# Design review: a minibinder for an Alteromonadaceae sulfotransferase-family protein

The target was a sulfotransferase family 2 domain-containing protein from Alteromonadaceae, possibly a single domain of it.

Target sequence: MLISHSHSLLFIHIQKTAGTSLTHFLTQAIPDLEELGRPHDPFIRAEALLGNSINNYKTIAFVRNPFDRLVSWYTMIREHGRVLTRAEKDQNPNYNLLWQQVLEQSTSFSEFIENCSEAQDRAGWKPFLYNQLDYLLDANGNVAVDFIGRFEDLNNDVTRMCDLMCIETNHALPHVNKSGHARYREYYNVNTRSLVEARFARDIAYFGYHF

Starting binder sequence: SEFIEELRAAAARDPEFQAHLRELGERVDEVVRAAGLPGLSAERIEQFKLVLAYLALEGYGSPDFLLDFFADYIRAQGPDASPSVFYVDVISDF

The predicted pose of the binder on its target:
Amino acid sequence: MLISHSHSLLFIHIQKTAGTSLTHFLTQAIPDLEELGRPHDPFIRAEALLGNSINNYKTIAFVRNPFDRLVSWYTMIREHGRVLTRAEKDQNPNYNLLWQQVLEQSTSFSEFIENCSEAQDRAGWKPFLYNQLDYLLDANGNVAVDFIGRFEDLNNDVTRMCDLMCIETNHALPHVNKSGHARYREYYNVNTRSLVEARFARDIAYFGYHF
Amino acid sequence: SEFIEELRAAAARDPEFQAHLRELGERVDEVVRAAGLPGLSAERIEQFKLVLAYLALEGYGSPDFLLDFFADYIRAQGPDASPSVFYVDVISDF
């Protein structure tokens, strides 16, 4: 997570929602931005770390169509395995165990969905089973987010976020490739679509996504 | 690396890729000079040009965004900056 006292901001970084671009943008725009917990920790961890001080912050997060997000995650892991040398892979210890499991247990997107749902990161988390909504719940199970941006409307939602949080910047805004949104359907068959619809039913319902 | 050789071959066959490579090439040189990295070889800079042109061709970001992200990447990594690692870091958003 990322936190700023000067802007009263808490950023929940859900994987594959433009978080690298958003982190880069926020770091340039907010001089006092710092790490809180681990990069992909959920809101409930911020609540535990900050106690009552959490009420001094506005929480922001970005979300993505869960069907598209899983394709993006799979294709990135495959490219990591294809493109990088062993030495370069070893330089990223936080993701090596999770990505290695995907590369070992799947040779297609269908096998990723069927075989890799229980894959664990270094901390024992199973990120391929969590809904994005699970990152945003407080200890009572209520959604604890003041701003939800959408990967599918990234530039407009970054502008809206900056207005809400009083962020002034002259840096380049994040960019989204339009072709990515249409092509994710090509990776699915009837079975894998049904599995993802069941596993991510809460994201679909809460955020209004569909296949 | 096999990945970089694949990009060279693709650029040789694709006029649109060649156009991105020409368009970004001078801007990449300017970013490297501004970063003050004497340890980056001409070969490594050429490999970054291929990667950036390919990322732009594939629509992974605007030229301005990609060059800004590249500038921060090479400042953070120094002479050991890897074109292949940069590629994976960019596509991680998409």

All structures and outcomes here were computed, and none was confirmed by experiment.

## Helices 4 and 5 and the binder's tail

Trial 1, F69Y + F70L + V88M, made binding far less likely, by the model. The binder's Phe69 had rested against target Thr20 and His24 and its Val88 against target Leu84, while Phe70 had no lasting partner. The variant could not be placed reliably, so its contacts offered no explanation. The starting design remained the template, the best design so far.

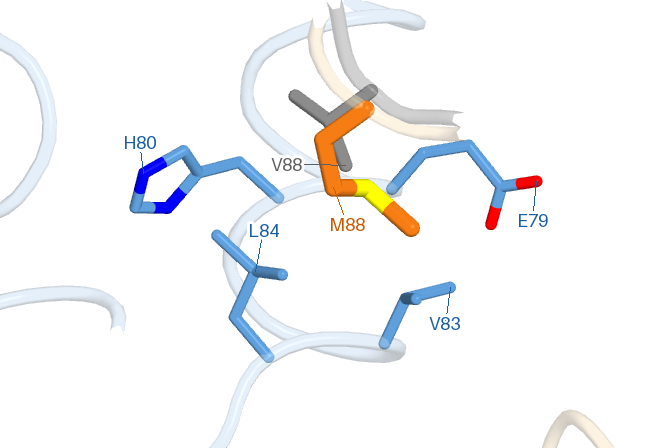
V88M overlaid on the template's pose near target Glu79, His80, Val83 and Leu84, with the old side chain gray, the new one orange and target residues blue. Throughout, dashed lines are the polar contacts of just the one model drawn; the text follows the consensus of the predictions, so the two can differ.

In trial 2, S62W + V88A + D93L + F94E sharply decreased predicted affinity and left the binding mode uncertain. The binder's Asp93 had hydrogen-bonded to the side chains and backbone of target Thr20 and Ser21, which leucine's side chain cannot do. Its Phe94 had lain against target Phe151 and Val176, greasy neighbors for a glutamate. The other edits altered contacts with target His175 and Leu84, so no single cause stood out.

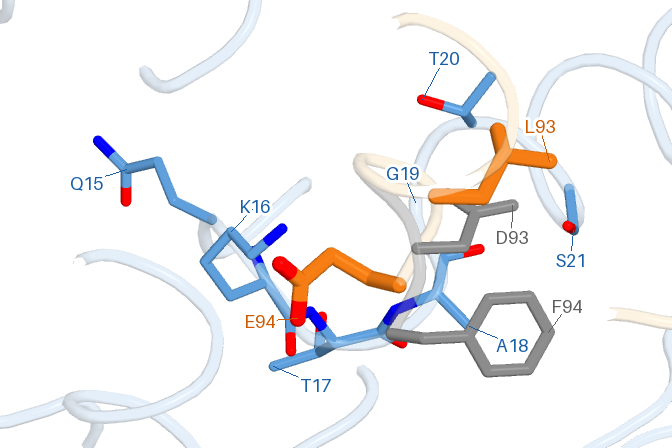
D93L and F94E overlaid on the template's pose beside target residues Gln15 to Ser21.

With D72S + V88M + I91R, trial 3 was predicted to bind more tightly. Where valine had met only target Leu84, the longer, flexible Met88 also reached Met76, Glu79, His80 and Val83. Arg91 kept isoleucine's contact with target Met76 and added a hydrogen bond to Thr75 and a salt bridge to Glu79, although it sat near the like charge of Lys16. These gains probably outweighed the hydrogen bonds to target His24 and Gln28 lost at binder position 72. This design became the template.

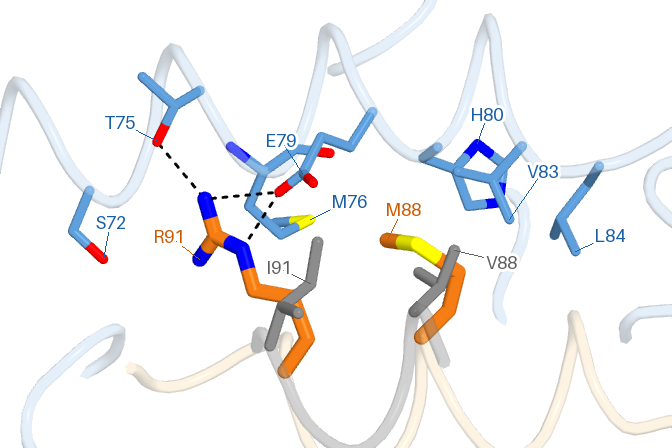
V88M and I91R with target Thr75, Met76, Glu79, His80, Val83 and Leu84.

## Helix 1 and the central contacts

Trial 4 introduced E6K + Y60N + F65E + Y87D, and predicted affinity fell steeply. No dependable complex emerged, but the old contacts suggested several clashes of chemistry. Lysine replaced the binder glutamate paired with target Arg82, and aspartate replaced a tyrosine hydrogen-bonded to the acidic target Glu79. Position 65 lost a ring that had nestled among target Ser21, His24, Ala172, Leu173 and Pro174.

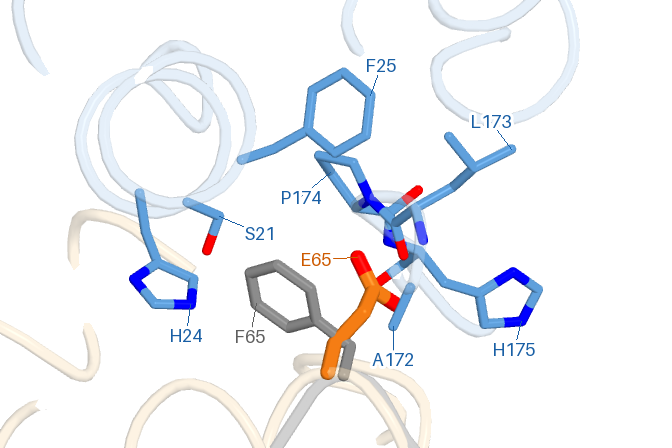
F65E overlaid on the template's pose near target Ser21, His24 and Ala172 to His175.

F69Y + M88K, in trial 5, was predicted to bind much more weakly, with no settled position on the target. Lysine is about as long as methionine, but its charge may have suited target Met76, Val83 and Leu84 poorly, even with Glu79 nearby. The tyrosine's share could not be separated out.

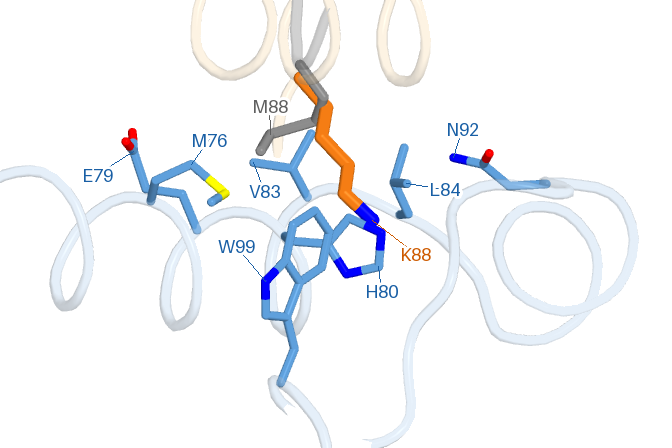
M88K overlaid on the template's pose among target Met76, Glu79, His80, Val83 and Leu84.

Trial 6, F3L + D64E + S82G + F94L, brought a large decrease in predicted affinity. The binder's Leu3 still met target Val83, and Leu94 kept its backbone hydrogen bonds to target Arg64 and Ser72 and its contact with Phe151 and Val176. Gly82, however, lost serine's hydrogen bond to target Glu88. The binder's Tyr87 and Arg91 also slipped off target Val83 and Met76, suggesting that helix 5 had loosened.

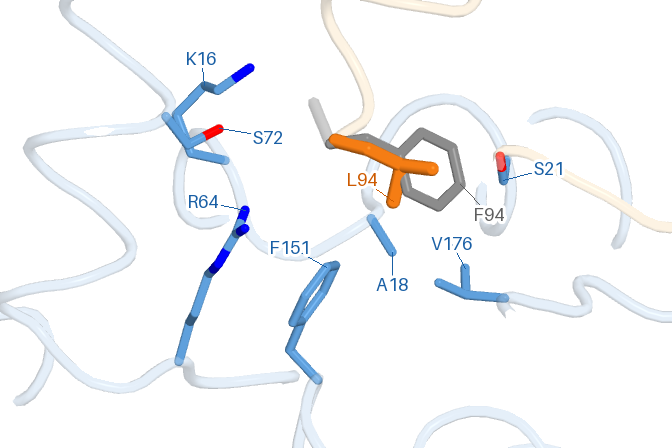
F94L with target Lys16, Ala18, Ser21, Arg64, Ser72, Phe151 and Val176.

The model rated A56R + D68N + S72A + D93H, trial 7, far less likely to bind and could not position it with confidence. The binder's Asp93 had been tucked against target Ala18, Gly19 and Thr20, where backbone amides probably favor a small carboxylate over a histidine ring. The edit at 68 also changed a hydrogen-bond partner of target His24.

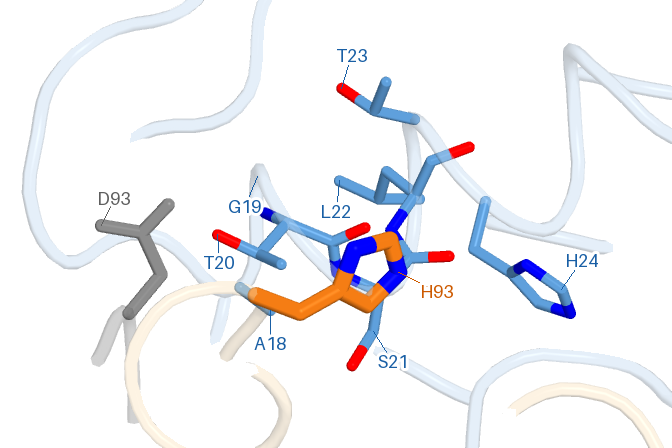
D93H overlaid on the template's pose along target Ala18 to His24.

## The charged contacts with target Arg82 and Glu79

For trial 8, E6S + G61E + R91A, predicted affinity dropped heavily and the pose was unresolved. The edits removed the binder's charged partners for both target Arg82 and Glu79. Its Gly61 had also bonded backbone to backbone with target His175, a close approach that a side chain might hinder.

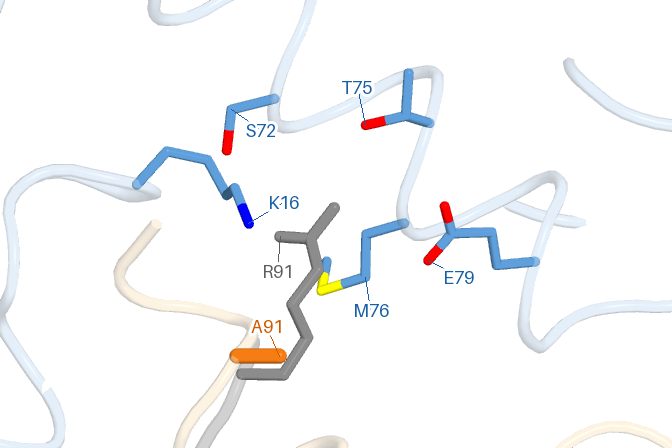
R91A with target Lys16, Ser72, Thr75, Met76 and Glu79.

Trial 9 combined E6R + S62N + D68F and was predicted to bind far more weakly. Arginine at binder position 6 would face the like charge of target Arg82, and phenylalanine could not reproduce Asp68's hydrogen bond to target His24. Without a trustworthy structure, both explanations remained inferences.

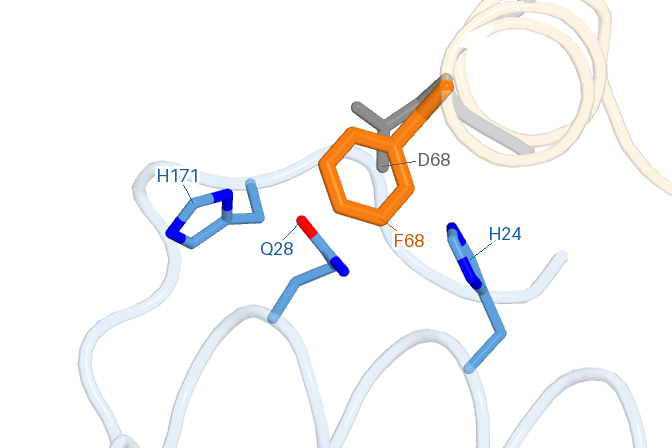
D68F overlaid on the template's pose near target His24, Gln28 and His171.

E6D + D68R + Y87N + R91Y made trial 10 much less likely to bind, by the model, and gave no clear binding mode. The binder's Asp6 kept the negative charge but had less reach toward target Arg82. Tyr91 could not form a salt bridge with target Glu79, Asn87 lacked the ring that had covered target Val83, and Arg68 brought bulk and positive charge beside target His24.

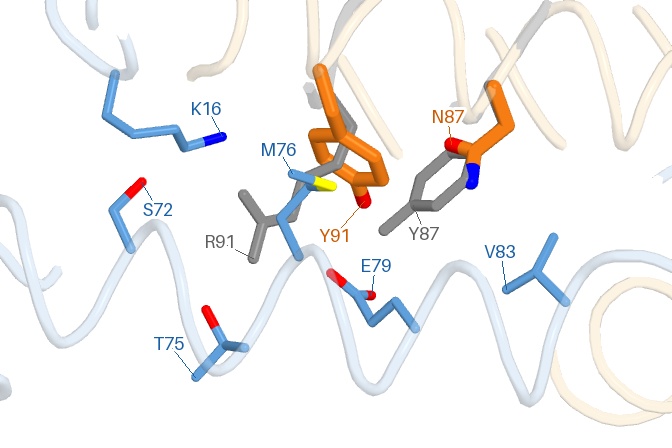
R91Y and Y87N overlaid on the template's pose near target Thr75, Met76, Glu79 and Val83.

In trial 11, F3Y + D89Y + R91Y + F94M greatly decreased predicted affinity, again without a reliable placement. The charge pairing with target Glu79 was removed, along with the binder's ring against target Phe151 and Val176. Either could have mattered, as could the new tyrosines at positions that had faced target Val83 and Thr20.

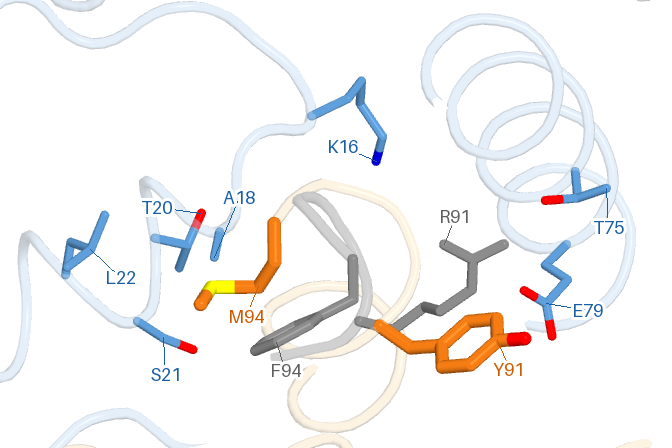
F94M and R91Y overlaid on the template's pose near target Lys16, Ala18, Ser21, Thr75 and Glu79.

## Helix 4 and the face around target His24

Trial 12, E58R + F69M + S72A + S84D, was predicted to bind much more weakly. The binder's Met69 preserved the contacts with target Thr20 and His24, but its Asp84 lost serine's contact with target Val83. Although the binder's Tyr87 gained target His80, its Phe3, Glu6 and Ser62 parted from target Val83, Arg82 and His175. The damage therefore seemed to spread beyond the edited sites.

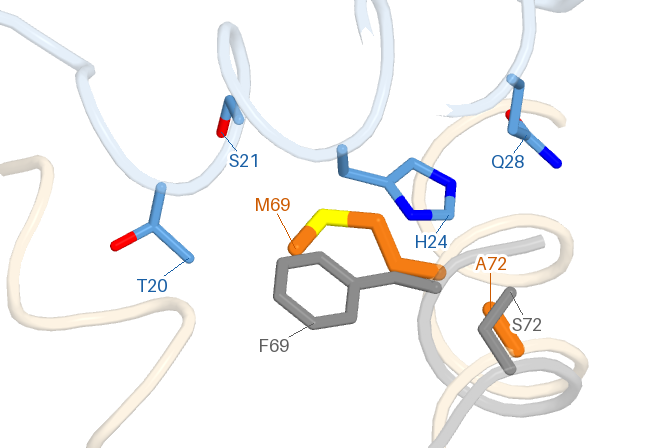
F69M and S72A with target Thr20, Ser21, His24 and Gln28.

Predicted affinity decreased with S62L + F65I + D68E in trial 13. The binder's Leu62 still met target His175, and Glu68 hydrogen-bonded to target Gln28 instead of His24. Ile65 retained only target Pro174 from phenylalanine's broad footprint, suggesting that a branched side chain filled this spot poorly. The binder's Arg91 also lost target Met76, and its Asp93 lost a backbone bond to target Ala18.

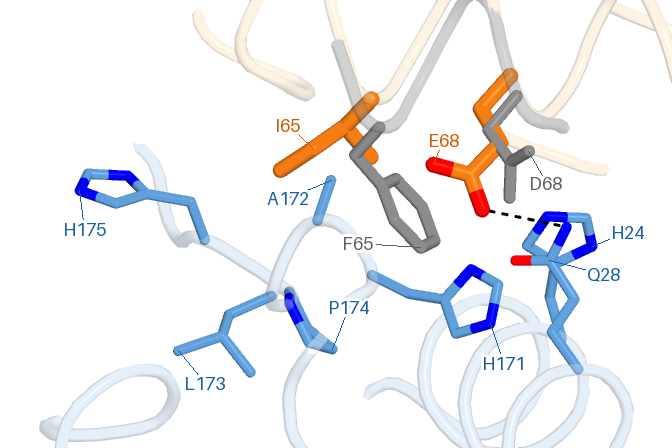
F65I and D68E with target His24, Gln28 and His171 to His175.

Predicted affinity increased with S62N + D68S + F69Y + D89E in trial 14, and this became the template. The binder's Asn62 stayed against target His175, Ser68 kept the hydrogen bond to target His24 without needing a charge, and Glu89 only grazed target Thr20. Tyr69 held the old contacts and added a hydrogen bond to target His24 involving the backbone. These modest changes did not single out a cause. F69Y and S62N had both appeared in much weaker predictions, so their effect evidently depended on, or was masked by, the accompanying edits.

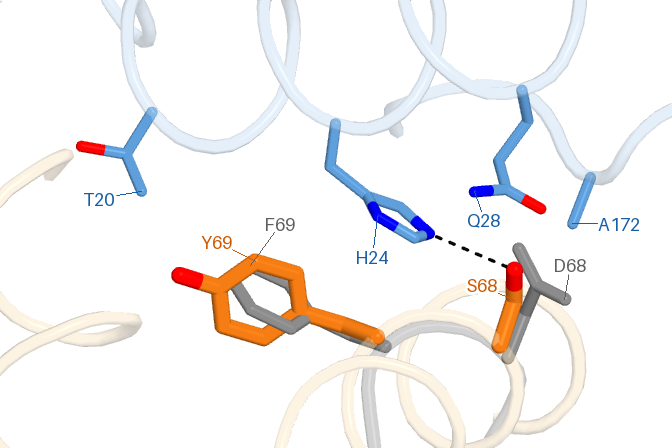
F69Y and D68S with target Thr20, His24, Gln28 and Ala172.

Trial 15, F65V + R91Q, was far less likely to bind, by the model, and its pose was uncertain. Valine was probably too small to span the target surface from Ser21 and His24 to Pro174. Glutamine can hydrogen-bond but lacks the charge that had paired with target Glu79.

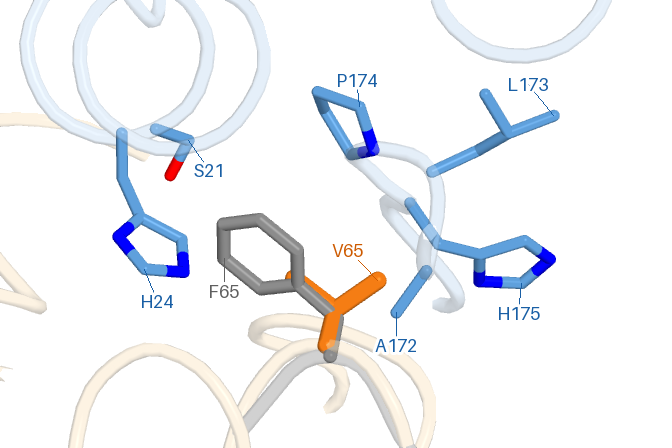
F65V overlaid on the template's pose near target Ser21, His24 and Ala172 to His175.

With E6K + Y69F + S84Y + E89K, trial 16 was predicted to bind far more weakly. The binder shifted, leaving Lys6, Phe69 and Tyr84 without stable partners, and its Phe3, Gly61 and Ser82 lost target Val83, His175 and Glu88. Phenylalanine at 69 had made good contact in earlier templates, so charge reversal opposite target Arg82 or added bulk at 84 seemed likelier causes.

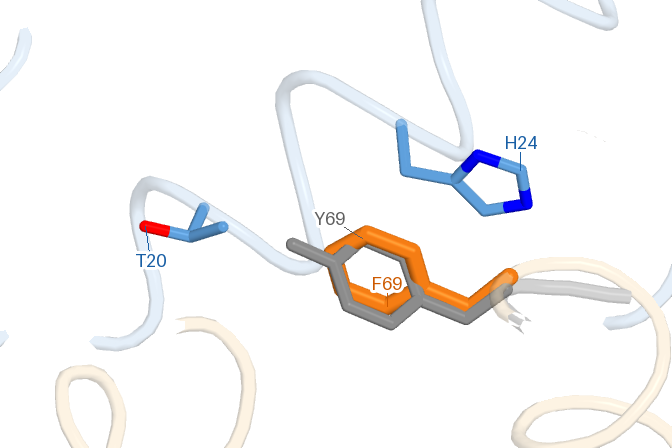
Y69F with target Thr20 and His24.

## The binder's loops and helix 5

S82L + E89D + D93A, trial 17, caused a large fall in predicted affinity and yielded no convincing complex. The binder's Asp93 had been hydrogen-bonded along target Gly19, Thr20 and Ser21, and its Ser82 to target Glu88. Neither alanine nor leucine has a polar side chain to sustain those bonds.

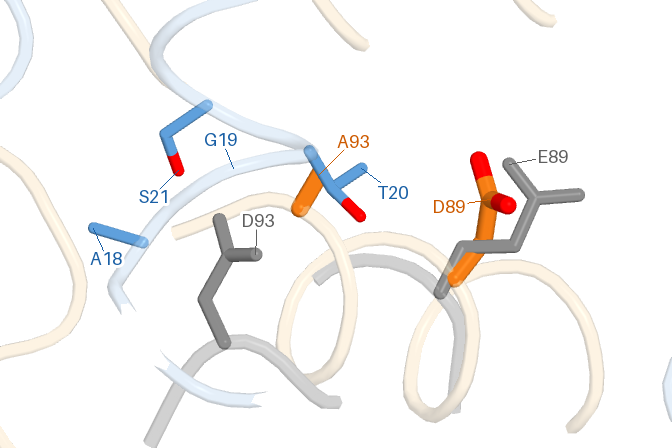
D93A and E89D overlaid on the template's pose beside target Ala18 to Ser21.

Trial 18, L37Q + F86M, was predicted to bind more tightly and became the template. Neither binder position had a lasting target contact before or after, so the contacts did not explain the gain. An effect on the binder's own fold was possible.

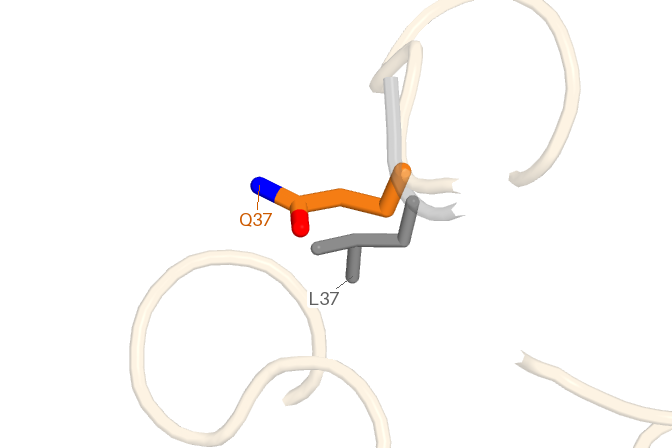
L37Q, with no target residue close enough to be drawn.

## The resulting interface

The best design came from trial 18 and carried L37Q + S62N + D68S + F69Y + D72S + F86M + V88M + D89E + I91R. It had a confidently modelled interface and was predicted to bind far more tightly than the start.

Final binder sequence: SEFIEELRAAAARDPEFQAHLRELGERVDEVVRAAGQPGLSAERIEQFKLVLAYLALEGYGNPDFLLSYFASYIRAQGPDASPSVMYMEVRSDF

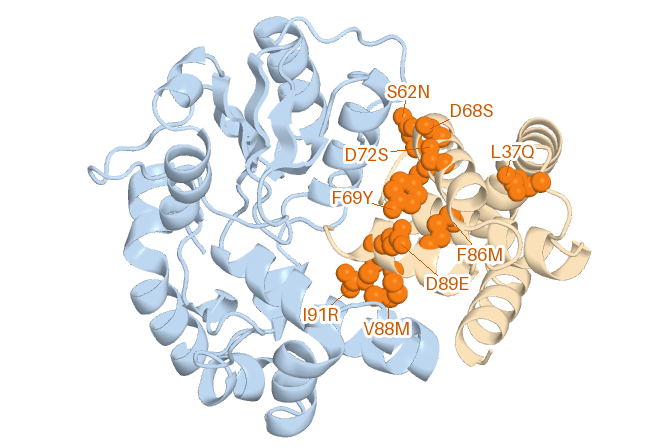
The whole final complex, with the target pale blue, the binder pale orange and side chains that differ from the start as orange spheres.

## What the predictions favored

No edit was tested alone, so each preference was inferred from combinations. In the binder's tail, the predictions favored Asp93, which in the final model hydrogen-bonded along the target's Lys16 to Thr20 stretch and formed a salt bridge with Lys16. Beside it they favored the aromatic Phe94 against target Phe151 and Val176.

On helix 5, they favored a long, uncharged Met88 across target Met76, Val83 and Leu84, with a positive Arg91 and a hydrogen-bonding Tyr87 at target Glu79. On helix 4, they favored a broad Phe65 ring between target His24 and Pro174, an aromatic residue at 69, and small polar serines at 68 and 72 facing target His24 and Gln28. At the edges, the binder's Glu6 paired with target Arg82, Ser82 with target Glu88, and the backbones of Gly59 and Gly61 with target Asn177 and His175.

The predictions argued against replacing the binder's Asp93 or Phe94, shrinking Phe65, removing Arg91's charge, or putting lysine at 88, a positive charge at 6 or a bulky side chain at 68.